Engineer: The target is a Cyanovirin-N domain-containing protein from Penicillium, possibly a single domain of it. The binder is a helical minibinder of 70 residues.

Target sequence: MYFNESACDFQLVQDSGGTTLKAICNNEEGAGVSSDILLDEYIGNLDGSFQWGGVNFSKDARNTRLTTEGPNHQVILHSELKNLSGDYVGDHLDLSPYITNTNGTLHFAHEDP

Starting binder: SREEIKDYIKEAVRIFREYEDKFSHSPLRAFATKLQKLIEYFQQGENHFEAKETQEMLKELIEEMREAAQ

Predicted starting complex, target first:
Amino acid sequence: MYFNESACDFQLVQDSGGTTLKAICNNEEGAGVSSDILLDEYIGNLDGSFQWGGVNFSKDARNTRLTTEGPNHQVILHSELKNLSGDYVGDHLDLSPYITNTNGTLHFAHEDP
Amino acid sequence: SREEIKDYIKEAVRIFREYEDKFSHSPLRAFATKLQKLIEYFQQGENHFEAKETQEMLKELIEEMREAAQ
Repeated sequence: MYFNESACDFQLVQDSGGTTLKAICNNEEGAGVSSDILLDEYIGNLDGSFQWGGVNFSKDARNTRLTTEGPNHQVILHSELKNLSGDYVGDHLDLSPYITNTNGTLHFAHEDP
Repeated sequence: SREEIKDYIKEAVRIFREYEDKFSHSPLRAFATKLQKLIEYFQQGENHFEAKETQEMLKELIEEMREAAQ
């Protein structure tokens, strides 16, 4: 089950350590618990585009924000990212296939087939 | 030259993206982070590497990516 189907109140918190996704996640008992995950541990910027498997996308990012889009309420990350030429270009990344909720805790989905 | 280095980095990124779906998670992360570090060094504007040395590093990285994608 993708985290966007079992979680709500998605927020981004940015500081010197990067960008953290926060959410209220359902646990196995049906209670909502707070959880967060540091996106900079899993997402990079490869020549102006988001890259799962990279790191520290926030280092050269501007206007980072979340939207909830589409009939499935997919959680989309948006930024302007610096490319090799030094220009900031817009990109987006659907987080839904890459992050999971396991018993109220957000995890990176390492083995998404 | 600096322009040649930029072109080699772009070629390595293009090849990474061509094969990305064929990598398992660990090689994917290793290649992505290596490319990011090369881009960071390039963007710092310092010539820490000779162009020939950089070409050889990128050639080896491209070969590793092709082997991992098979």

Where on the target does it sit?

Analyst: Its first two helices lie against a surface of strands, loops and helical residues that includes the target's Leu46, Asp47, Gln51, Val55 and Leu84. All structures and binding effects here are predictions, not measurements, and may be mistaken.

Engineer: The starting binder is our parent sequence. What does Ile39Phe, in helix 2, do?

Analyst: It scores far below the parent sequence. Ile39 rests against the target's Asp47 and Leu84, and phenylalanine keeps both while also reaching Asn83. The contacts alone don't explain the drop, though a rigid ring may fit this space less well than a compact, branched side chain. Ile39 stays.

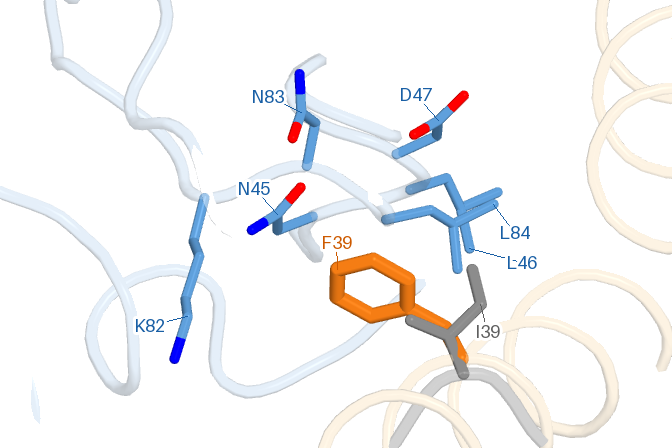
Ile39Phe near the target's Asp47, Asn83 and Leu84, with the old side chain gray, the new one orange and target residues blue. Only one of the repeated predictions is pictured each time, with dashes for its possible hydrogen bonds; the discussion ignores those that don't recur across predictions.

Engineer: What about Glu20Ala, in helix 1?

Analyst: That trial ranks about level with the parent sequence. Glu20 hydrogen-bonds to the target's Gln51, whereas alanine makes no lasting contact. The bond seems to contribute little, perhaps because water can satisfy these polar groups just as well. The substitution is not kept.

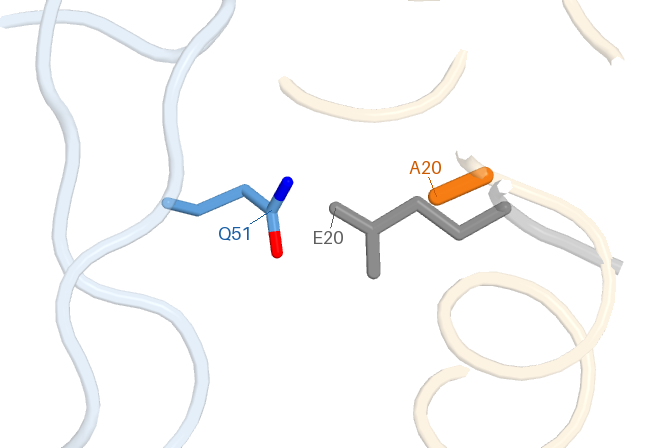
Glu20Ala beside the target's Gln51.

Engineer: How does Ile9Phe fare, in the same helix?

Analyst: Its ranking is essentially unchanged. Either side chain leans on the target's Leu84, so the larger ring finds no new partner, and the binder's Lys6 loses its hydrogen bond to the target's Ser85. The parent sequence keeps Ile9.

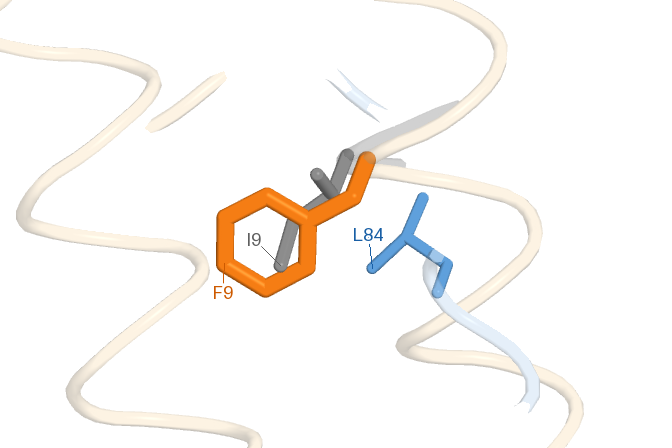
Ile9Phe with the target's Leu84.

Engineer: And Lys10Pro, one residue along?

Analyst: It underperforms badly in silico and is dropped. Lys10 forms a salt bridge with the target's Asp47 and lies against Leu84, while proline holds neither. The binder's Lys6, Phe42 and Gln43 also lose their respective contacts with the target's Ser85, Leu84 and Asn83. Proline lacks the backbone hydrogen that a helix uses for bonding, so distortion of helix 1 may compound the loss of charge.

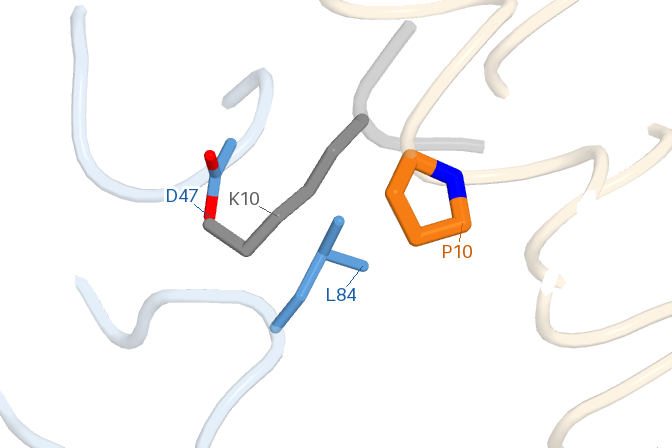
Lys10Pro with the target's Asp47 and Leu84.

Engineer: What happens with Ala32Met, in helix 2?

Analyst: The variant ranks far lower. Ala32 only grazes the target's Leu46, Gln51, Gly53 and Gly54, and methionine presses against them all. Meanwhile, the binder's Arg29 loses its hydrogen bond to the backbone of the target's Glu41, and the binder's Thr33 and Gln36 come away from the target's Val55 and Gly44. The longer side chain probably props the helix off the surface. Alanine remains.

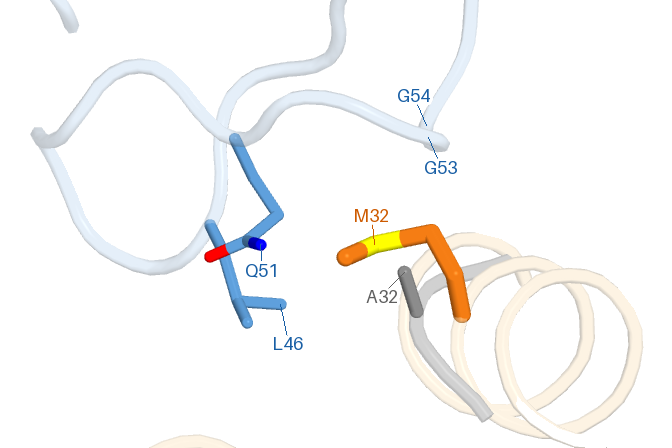
Ala32Met among the target's Leu46, Gln51, Gly53 and Gly54.

Engineer: And Ala32Glu at that position?

Analyst: It also scores far below the parent sequence and is set aside. In place of alanine's light contacts there is no reliably modelled binding arrangement, so glutamate's contacts are unknown. Crowding is again plausible, possibly with the added cost of burying a charge.

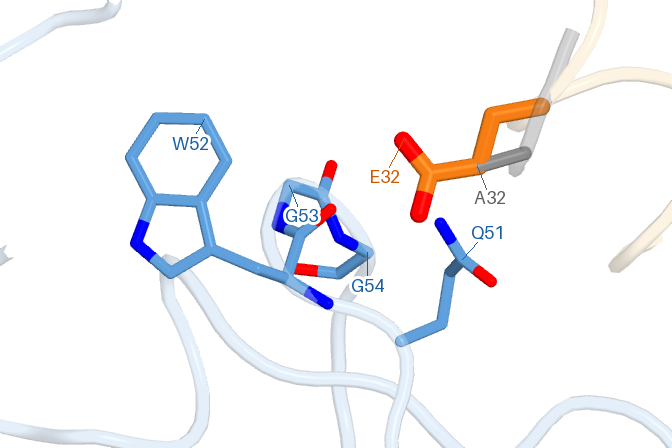
Ala32Glu with the target's Gln51, Trp52, Gly53 and Gly54.

Engineer: How does His25Thr, earlier in helix 2, compare?

Analyst: The two designs score about the same. His25 sits against the target's His110, which the shorter threonine only brushes. Elsewhere, the binder's Arg17 gains packing with the target's Leu46 and a hydrogen bond to Gln51, which may offset the loss. The substitution is not carried forward.

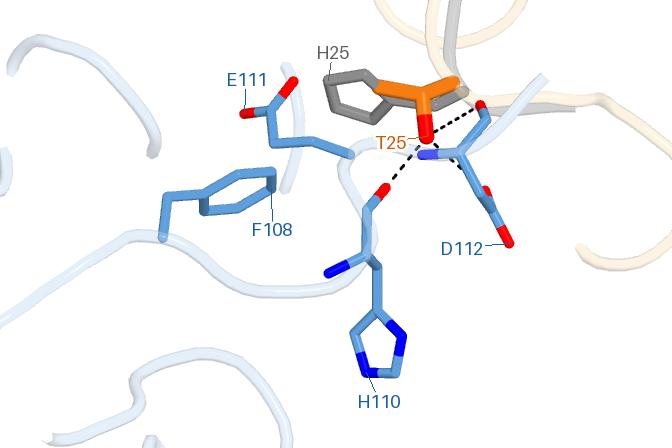
His25Thr near the target's Phe108, His110, Glu111 and Asp112.

Engineer: What does Arg29Lys do, a turn further on?

Analyst: It roughly ties with the parent sequence. Arginine hydrogen-bonds to the backbone of the target's Glu41, while lysine settles against Gly53 instead. The binder's Arg17 also gains a hydrogen bond to the target's Gln51. Either long, positive side chain appears acceptable here, and Arg29 stays.

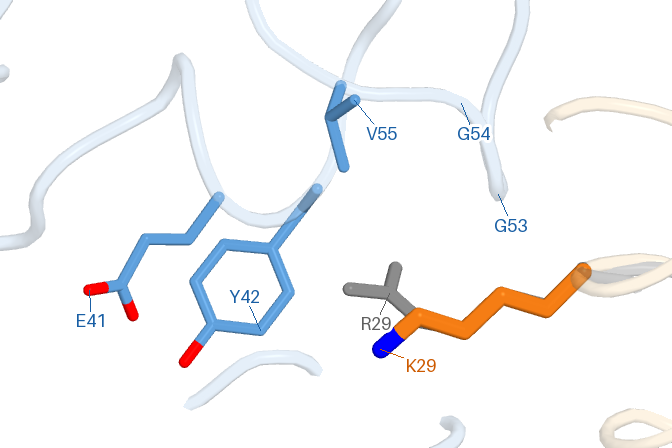
Arg29Lys with the target's Glu41, Tyr42 and Gly53.

Engineer: And the same exchange in helix 1, Arg17Lys?

Analyst: There is no real change in rank. Arginine's hydrogen bond to the backbone of the target's Leu46 gives way to lysine's bonds with Gln51 and the Phe50 backbone, and the binder's Gln36 loses touch with the target's Gly44. One set of polar partners seems about as useful as the other. Arg17 is retained.

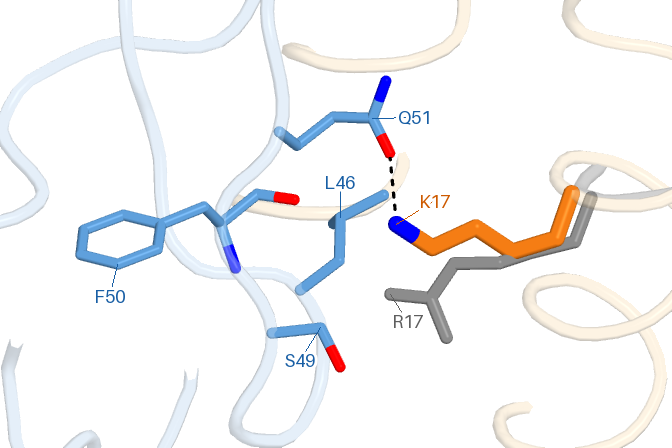
Arg17Lys with the target's Leu46, Phe50 and Gln51.

Engineer: What comes of Phe42Ile, late in helix 2?

Analyst: This trial ranks much lower, so Phe42 stays. The ring reaches the target's Leu84, but isoleucine has no stable target contact. The binder's Lys6 and Glu20 lose their hydrogen bonds too, and contacts around the target's Gly53 and Val55 rearrange, with some gained and some lost. Hydrophobicity alone seems insufficient here, and the ring's reach and shape may help seat the binder.

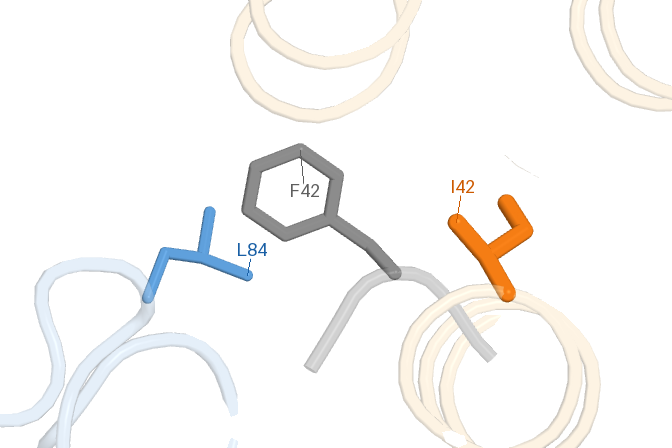
Phe42Ile and the target's Leu84.

Engineer: How about Thr33Ile, in the middle of helix 2?

Analyst: It outperforms the parent sequence in silico. Both residues lie against the target's Val55, but isoleucine replaces a hydroxyl with hydrocarbon, which probably suits a valine neighbor better. The binder's Arg29 also gains packing against the target's Tyr42. The design with Ile33 becomes the parent sequence.

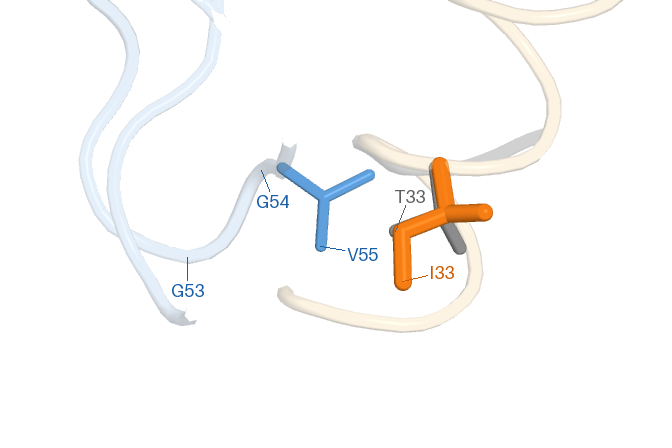
Thr33Ile beside the target's Gly53, Gly54 and Val55.

Engineer: On that background, what does Phe16Tyr do in helix 1?

Analyst: It scores far below the parent sequence. Both rings contact the target's Leu46 and Gln51, but with tyrosine the binder's Gln36 loses packing against the target's Asn45, as does the binder's Ile39 against Asp47. The added hydroxyl may be hard to accommodate and so shift the interface, although the ring's own contacts don't show why. Phe16 is kept.

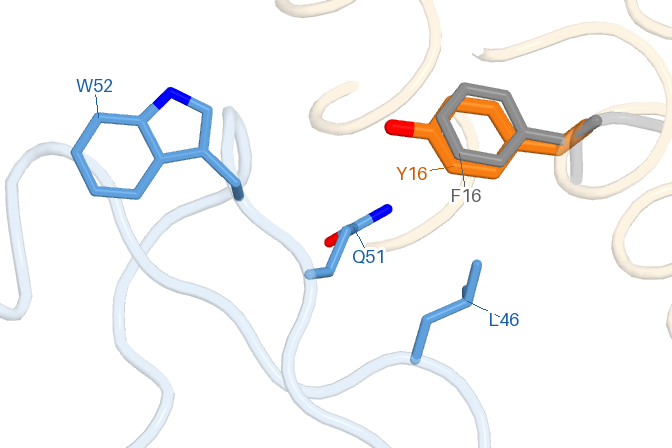
Phe16Tyr with the target's Leu46, Gln51 and Trp52.

Engineer: What about His25Phe, in helix 2?

Analyst: That design ranks higher. In the current parent sequence, His25 hydrogen-bonds to the target's Tyr42 and rests against Tyr42 and His110. Phenylalanine gives up the bond, keeps both neighbors and adds Trp52 and Gly53. The binder's Leu28 also meets the target's Trp52, and its Ile39 meets the target's Leu46. Since threonine roughly matches histidine on the earlier background, histidine's polarity seems dispensable, while a nonpolar ring probably makes fuller use of this aromatic patch. Phe25 joins Ile33 in the parent sequence.

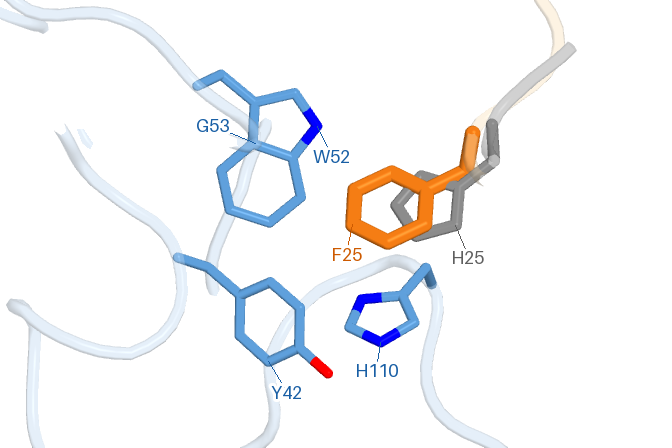
His25Phe among the target's Tyr42, Trp52, Gly53 and His110.

Engineer: How does Ala32Val fare in that same helix?

Analyst: It underperforms by a wide margin in silico and is not kept. Alanine skims the target's Leu46, Gln51, Gly53 and Gly54, whereas the valine variant cannot be placed with confidence. Methionine, glutamate and valine differ in chemistry but are all larger than alanine, which points to a size limit where the helix passes the target's glycines.

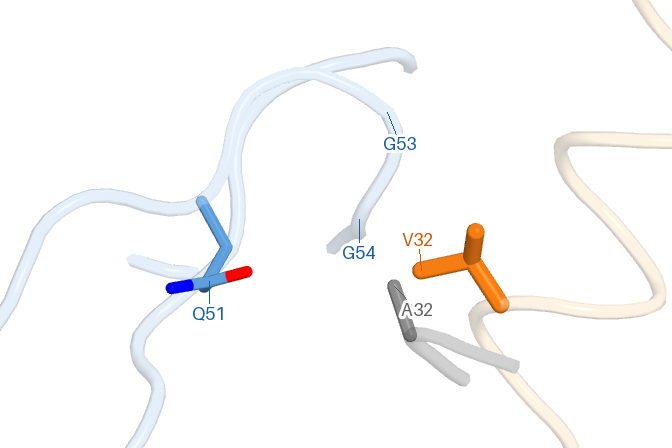
Ala32Val with the target's Gln51, Gly53 and Gly54.

Engineer: What does Gln43Met do, near the end of helix 2?

Analyst: It ranks far lower than the parent sequence. Gln43 hydrogen-bonds to the backbone of the target's Asn83. Methionine is similar in length but has no amide to make that bond. This loss may be the cause, though the variant has no dependable modelled complex to confirm it. Gln43 stays.

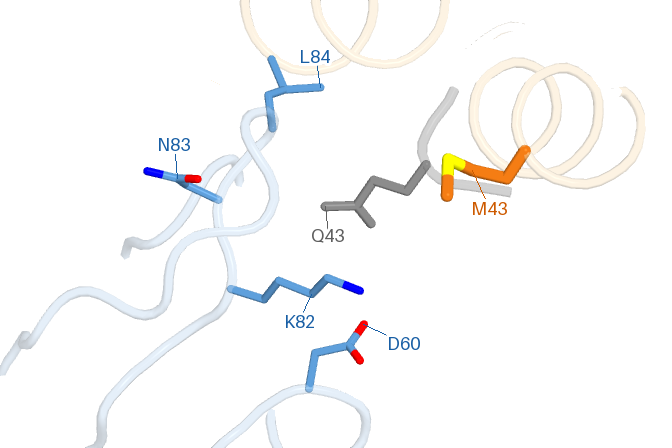
Gln43Met laid onto the parent sequence's pose, with the target's Asp60, Lys82, Asn83 and Leu84.

Engineer: And Glu53Lys, in the binder's helix 3?

Analyst: The variant scores far below the parent sequence and is discarded. Glu53 has no persistent contact with the target, and the lysine variant's placement is uncertain, so contacts don't explain the result. Reversing the charge might disturb the binder's own helices or its overall electrostatics.

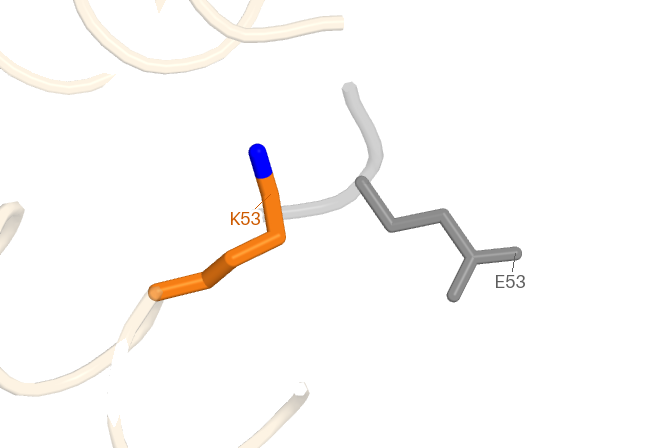
Glu53Lys laid onto the parent sequence's pose, with no target residue close enough to draw.

Engineer: Which design is best overall?

Analyst: The one carrying Thr33Ile and His25Phe. It ranks higher than the starting binder, and its interface is predicted with confidence.

Final binder: SREEIKDYIKEAVRIFREYEDKFSFSPLRAFAIKLQKLIEYFQQGENHFEAKETQEMLKELIEEMREAAQ

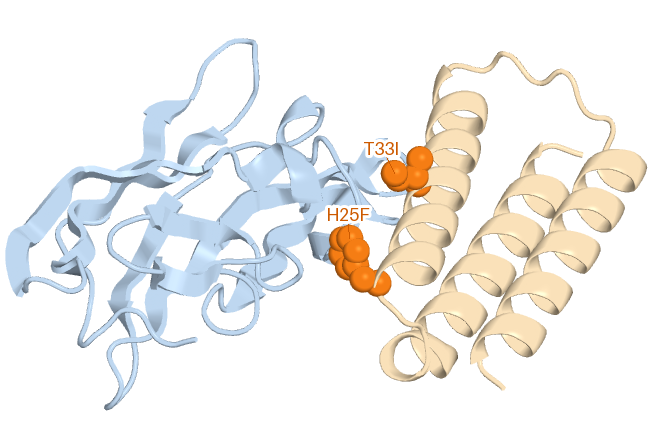
The whole final complex, with the target pale blue, the binder pale orange and the binder's Phe25 and Ile33 side chains as orange spheres.

Engineer: So what does this target want from a binder?

Analyst: The predictions favor a nonpolar face across helices 1 and 2, with each side chain matched to its space. That means phenylalanine at binder position 25 against the target's Tyr42, Trp52 and His110, and isoleucine at 33 against the target's Val55. The binder's Phe16 covers the target's Leu46, its Phe42 reaches the target's Leu84, and its Ile39 touches both leucines. Position 32 does best as a small alanine.

Among the binder's polar residues, the predictions favor keeping Gln43 for the target's Asn83 backbone, and Lys10 for the target's Asp47, although a proline substitution cannot separate the salt bridge from helix shape. Binder positions 9, 17, 20 and 29 tolerate the replacement tried at each. The changes to avoid are extra bulk at 32, a ring at 39, a hydroxyl on the ring at 16, a shorter side chain at 42, loss of the amide at 43, proline at 10, and charge reversal at 53, even though that residue lies away from the interface.